Client: My target is the DUF1697 domain-containing protein from Myroides, or possibly one domain of it: MKTYITLLRGINVSGKNIIKMDKLKQLCTDLGLHNVQTYIQSGNIVYQTSEQAPSILSKRINNTILTHLGLDIPVLTLESEQFKKIIYENPFTTEEELAQLYITFIEGTPHLKGLNTLMDKKADTELLHITASAIFLVANIGYGKTKVNNTLIENKLKVTATTRNYNTCLKLISLASTI

My starting minibinder is: MIPEAELAVIELYIRQLRKALAARRRGEPGASRRTRLAIRQFQSPETKERLRELAAETGNPAVRELYRLIEEASQ

Computed backbone of the complex, before any changes:
Amino acid sequence: MKTYITLLRGINVSGKNIIKMDKLKQLCTDLGLHNVQTYIQSGNIVYQTSEQAPSILSKRINNTILTHLGLDIPVLTLESEQFKKIIYENPFTTEEELAQLYITFIEGTPHLKGLNTLMDKKADTELLHITASAIFLVANIGYGKTKVNNTLIENKLKVTATTRNYNTCLKLISLASTI
Amino acid sequence: MIPEAELAVIELYIRQLRKALAARRRGEPGASRRTRLAIRQFQSPETKERLRELAAETGNPAVRELYRLIEEASQ
């Protein structure tokens, strides 16, 4: 048994792609996933299952949501230790930085020419750290104002990407360790 | 030895640091602060050690240049 974290993209936003967390939990349980827990309306799922490729788990969850709810929801899945490893790549440590830290998880091979656009688009006071697996943004201007958002990252790097704030990431690590 | 994606990120940081240092040399307002921010991610002990090791192990010109620019920016 391995522990996985699946992040849904673009649900429960502005009255679109409405998914109740109890329903999401039930669908995942019906797939045979064990100890399924959901966390907050942005669609974070922690569960256990036999070892399999994260991309296969993403397709299974995407497909069950499509079949039962009629919604084609992009999802990103990581094994829990890989999720933790990515979070620990974060070079930012002060309370002020962490309060404005957003982590964008990427899946797929990034289009490397798009990296320059991300750096050119950030505000002078924002901090941007890029690894092979994630983008770390300290959005000092406020995340609602940043140009380096999930949509820009996906468009310029040609990847599937999902962004969560640091506190959400920590709570997912904690939840994964308790199940 | 260095994966293509990692090298591209190193070259991105080189570009950023060269721009910041040029502005600092010209005395542009706020350039010293922007330079400190541009190296903030490299100041953790773990990151500095990893970069130092990579420069020594690979001999890669981009890694050596990034290390040099971080040192210059720290002055």

Consultant: Every structure and binding outcome we discuss is a model's prediction, and none is measured.

Client: The first round is Tyr13→Phe/Gln16→Leu/Thr47→Trp on the binder. Tyr13 and Gln16 touch the target's Met119, and Tyr13 hydrogen-bonds to its Ile130 backbone. Thr47 has no steady contact. Would this hurt binding?

Consultant: Yes, it's predicted to hurt badly, leaving no reliable pose. Phenylalanine lacks tyrosine's hydrogen-bonding hydroxyl, which may matter, but any of the substitutions could be responsible.

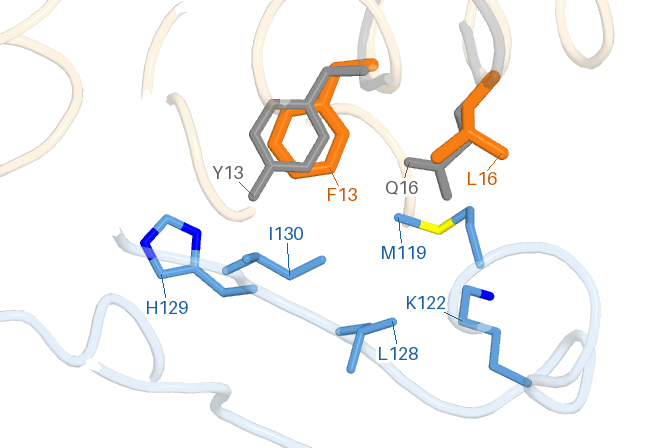
Tyr13→Phe/Gln16→Leu on the earlier pose near the target's Met119, His129 and Ile130, with old side chains gray, new ones orange and target residues blue. In every panel, a dashed line is a polar contact in that particular model; the description keeps to bonds found in a majority of the models.

Client: Is Leu7→Arg/Tyr13→His likely to hurt? Leu7 has no steady contact, while Tyr13 makes that backbone bond.

Consultant: Yes, it likely hurts a great deal, and no convincing complex forms. Histidine can still hydrogen-bond, but its shorter reach may not suit this arrangement.

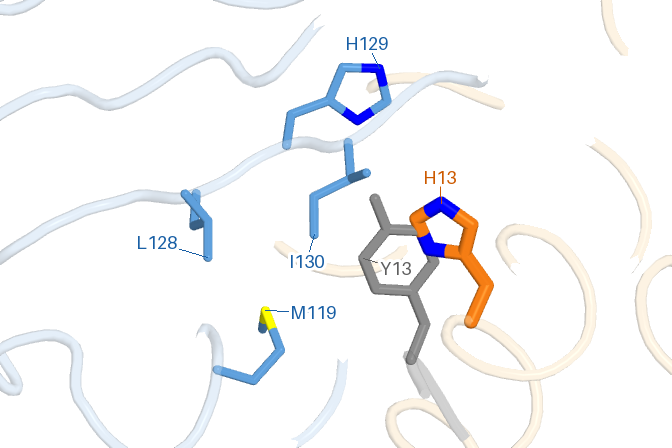
Tyr13→His beside the target's Met119, His129 and Ile130.

Client: Would you expect Val9→Pro/Gln43→Ala to help? Val9 rests on the target's Ile130, and Gln43 has no stable partner.

Consultant: No, it should hinder engagement severely. The binder has no dependable placement. Proline can strain a helix, though its effect here can't be separated from the alanine's.

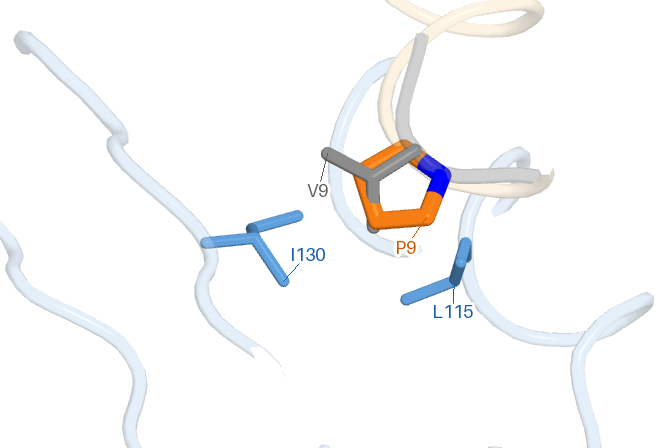
Val9→Pro on the earlier pose, near the target's Leu115 and Ile130.

Client: In which direction does Glu4→Ile/Gln16→Leu push binding? Glu4 lies against the target's Leu112, and Gln16 against Met119.

Consultant: Downward, in the prediction. Leu16 keeps Met119, but Ile4 makes no steady contact, and the binder's Gln41 loses the target's Pro91. Extra hydrophobicity seems to buy no new packing.

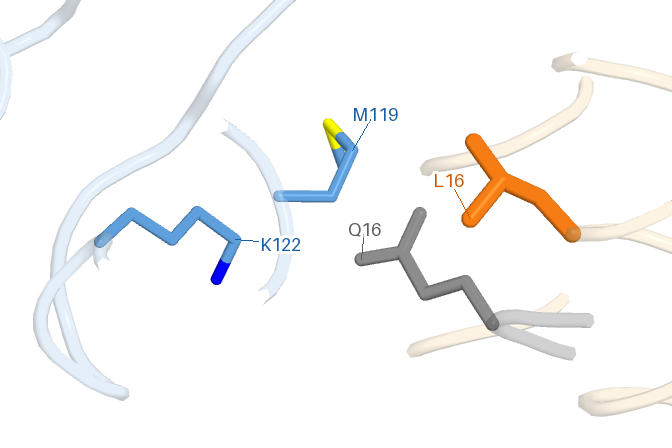
Gln16→Leu beside the target's Met119 and Lys122.

Client: Would Leu12→Lys/Leu37→Ile hurt? Leu12 nestles against the target's Leu115, Asn116 and Met119, and Leu37 meets its Leu127.

Consultant: Yes, the predicted loss is large, with no trustworthy pose. Putting a charge into a mostly greasy patch is a plausible cause, although branched Ile37 could contribute.

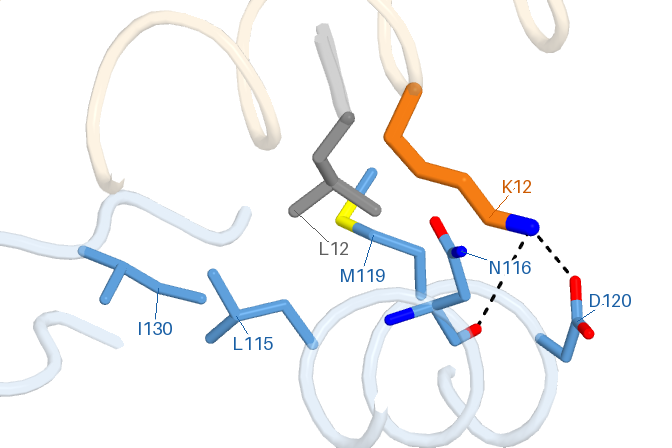
Leu12→Lys near the target's Leu115, Asn116 and Met119.

Client: Could you tell me whether Tyr13→His/Gln16→Phe is likely to hurt? Both original residues touch Met119, and Tyr13 bonds to Ile130.

Consultant: Yes, it likely hurts, and the placement is uncertain. Position 16 may dislike hydrophobic replacements, but none is tried alone. The starting sequence remains the working design.

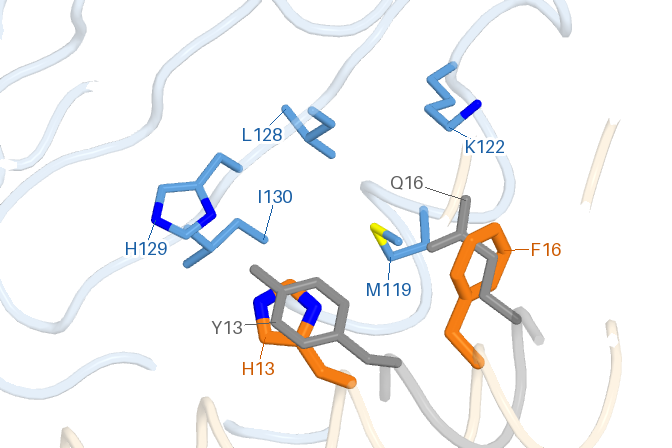
Tyr13→His/Gln16→Phe near the target's Met119, His129 and Ile130.

Client: Would you expect Phe42→Leu/Ser44→Val/Glu53→Arg to help? They sit in the binder's second helix, the following loop and the third helix, all without steady target contacts.

Consultant: Yes, it should help, and this becomes the working design. The new residues make no steady contacts either. Elsewhere, the binder's Ala5 gains the target's Pro110 and Glu11 gains Leu112, while Leu37 loses Leu127 and Arg40 loses Phe92. I infer an indirect shift in how the helices sit.

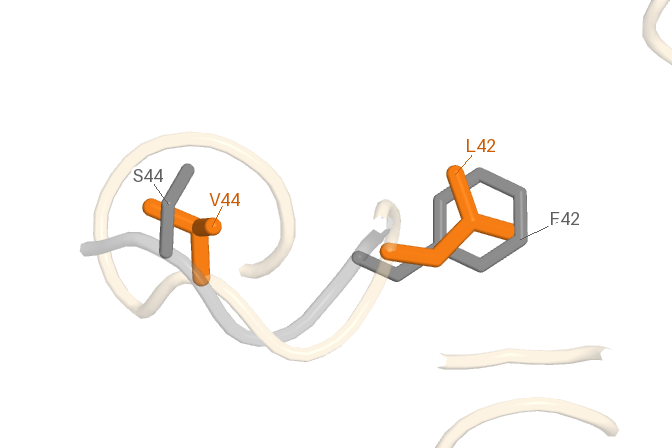
Ser44→Val/Phe42→Leu, with the old binder laid onto the new pose and no target residue close enough to draw.

Client: Which way does Tyr13→His/Gln16→Glu push binding? Both touch Met119, and Tyr13 now hydrogen-bonds to the target's His129 as well as the Ile130 backbone.

Consultant: Upward, by prediction, so both are kept. His13 retains only the backbone bond. Glu16 still touches Met119, despite the like charge of the target's Asp120 nearby. The binder's Val9 gains Ala132, and Val44 gains Glu89. Since His13 also appears in losing variants, its value probably depends on the surrounding sequence.

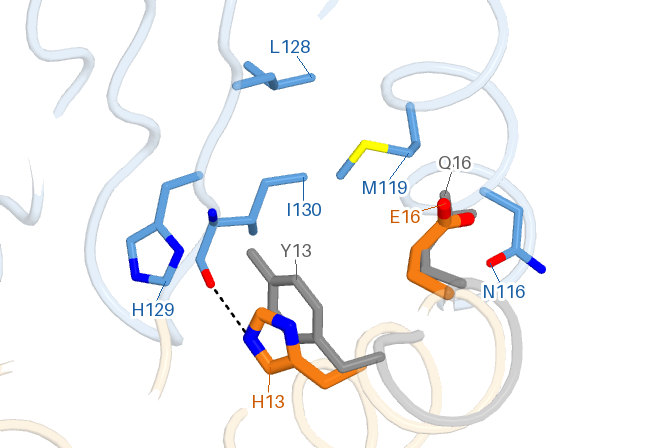
Tyr13→His/Gln16→Glu near the target's Met119, His129 and Ile130.

Client: Would Ala56→Glu/Asn60→Asp hurt? Neither position, in the third helix and the loop after it, has a steady target contact.

Consultant: Yes, it's predicted to hurt sharply. Both stay off the interface. The binder's Glu4 and Ala5 lose the target's Thr109 and Glu6 loses Ala132, while Leu37 gains Phe92. These small shifts don't readily explain so large a drop.

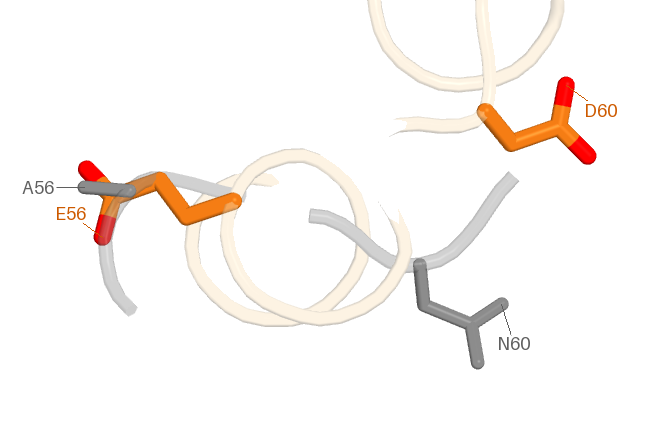
Ala56→Glu/Asn60→Asp, with the old binder laid onto the new pose and no target residue near enough to show.

Client: Is Leu7→Arg/Val9→Pro likely to hurt? Leu7 still has no partner, and Val9 now lies along the target's Ile130, Thr131 and Ala132.

Consultant: No, it should actually help, and both join the working design. Pro9 touches Leu115, Ile130 and Thr131, while Arg7 has no steady contact. The binder's Ala8 picks up Leu112, His13 packs against His129, and Arg15 hydrogen-bonds to Asn116, although Ala5, Glu6 and Glu11 lose contacts. Each substitution appears in an earlier losing pair, so the compact proline may fit only in this revised setting.

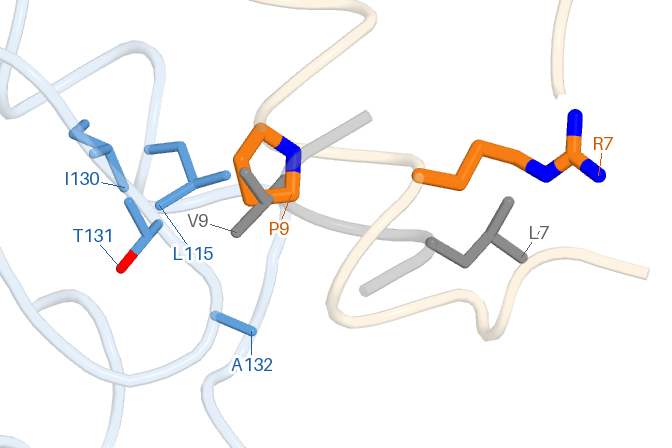
Val9→Pro/Leu7→Arg, with the target's Leu115, Ile130, Thr131 and Ala132.

Client: Would you expect Leu12→Phe/Val44→Ile to help? Leu12 touches the target's Met119 and Ile130, and Val44 its Glu89 and Pro91.

Consultant: No, it should hinder engagement greatly, with no credible pose. Both side chains grow, so crowding at either site is possible.

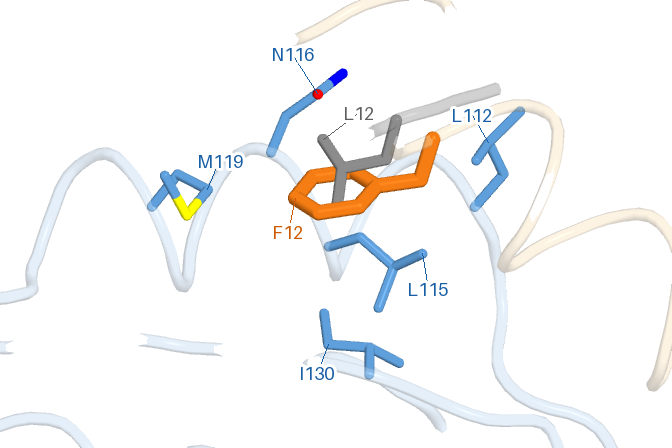
Leu12→Phe near the target's Leu115, Met119 and Ile130.

Client: In which direction does Ala5→Phe/Leu37→Pro push binding? Ala5 only grazes the target's Leu112 and Ala132, and Leu37 is back against Leu127.

Consultant: Steeply downward, in the model. The binder adopts a different pose, where neither new residue makes steady contact. Proline may distort the second helix, or phenylalanine may not fit the original site.

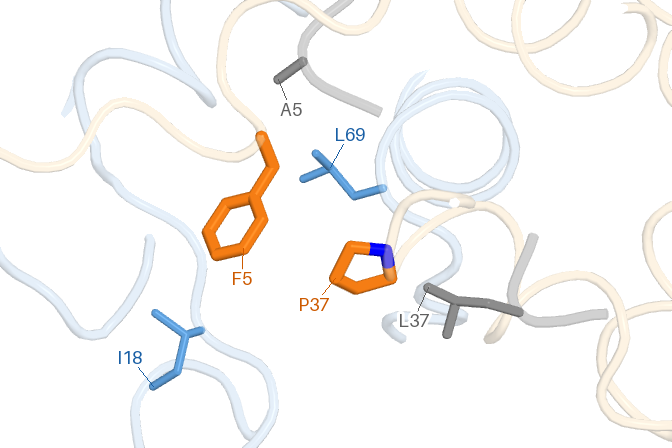
Ala5→Phe/Leu37→Pro, with the old binder laid onto the new pose near the target's Ile18 and Leu69.

Client: Would His13→Arg/Leu37→Met hurt? His13 leans on His129 and bonds to the Ile130 backbone, while Leu37 touches Leu127.

Consultant: Yes, it's predicted to hurt heavily, and no pose is reliable. Long, flexible side chains may fit this target strand less well than the ring and leucine they replace.

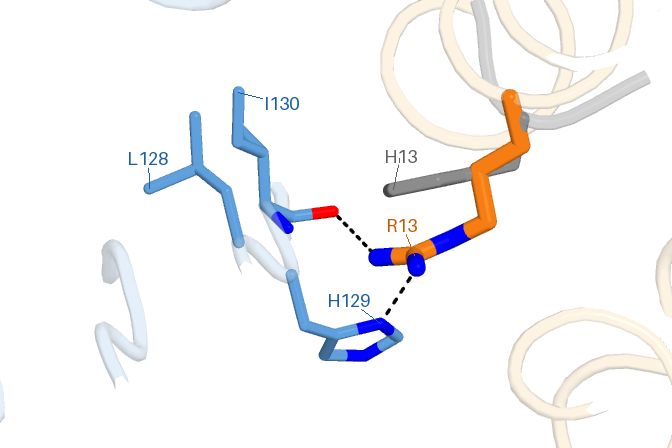
His13→Arg beside the target's Leu128, His129 and Ile130.

Client: Is Pro9→Ile/Arg40→Tyr likely to hurt? Pro9 sits against Leu115, Ile130 and Thr131, and Arg40 forms a salt bridge with the target's Glu97.

Consultant: Yes, it likely hurts a lot, leaving the placement unresolved. Tyrosine cannot make that salt bridge, and isoleucine adds bulk, so either could be the cause.

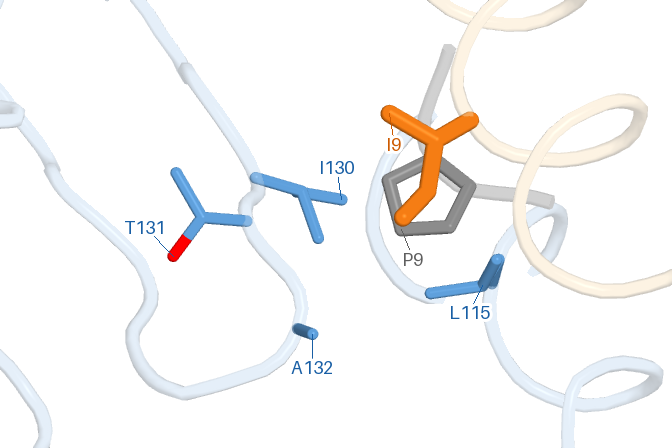
Pro9→Ile near the target's Leu115, Ile130, Thr131 and Ala132.

Client: Would you expect Glu46→Ala/Ile70→Val to help? Glu46, in the third helix, touches the target's Glu89. Ile70, in the fourth, has no steady contact.

Consultant: Yes, it should help, and both are kept. Ala46 only brushes Glu89, and Val70 stays off the interface. Removing an acid beside another acid plausibly eases repulsion, though Val70 may contribute.

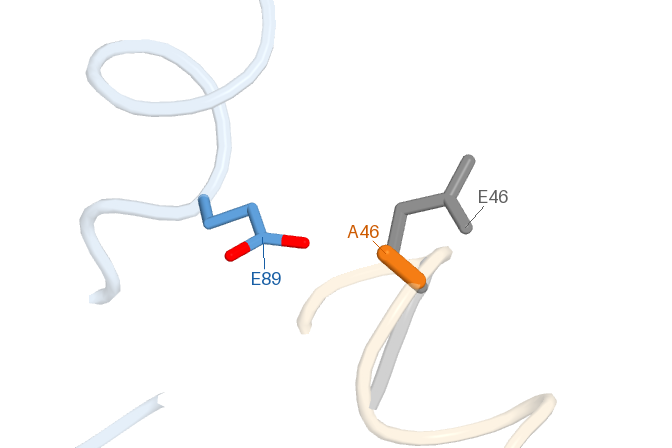
Glu46→Ala beside the target's Glu89.

Client: Which design is best overall?

Consultant: This last working design, predicted with a confident interface to bind far better than the start: MIPEAERAPIELHIRELRKALAARRRGEPGASRRTRLAIRQLQVPATKERLRRLAAETGNPAVRELYRLVEEASQ

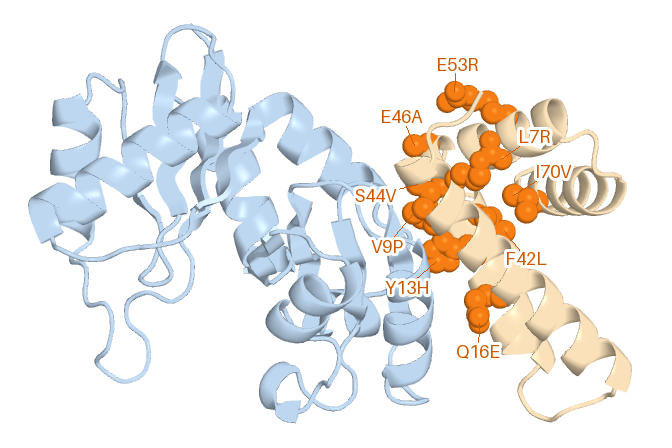
The final complex, with the target pale blue, the binder pale orange and side chains that differ from the start as orange spheres.

Client: What does this target want from a binder?

Consultant: The predictions favor compact nonpolar residues at binder positions 8, 9 and 12, here alanine, proline and leucine, against the target's Leu112, Leu115, Met119 and Ile130. Position 13 suits a ring that can hydrogen-bond to the Ile130 backbone. Arg15 bonds to Asn116, and polar Glu16 lies against Met119.

Further along, they favor Leu37 on the target's Leu127, Gln41 hydrogen-bonding to His129 and the Leu128 backbone, and Val44 against Glu89 and Pro91. The target's Glu97 and Glu89 pair with the binder's Arg40 and Arg50, and a small neutral residue suits position 46.

They disfavor variants with charge or extra bulk at 12, hydrophobic replacements at 16, replacements for Leu37 or Arg40, or acids at 56 and 60. Because substitutions always come in groups, these preferences are inferences, and one that loses in one setting can be part of a predicted gain in another.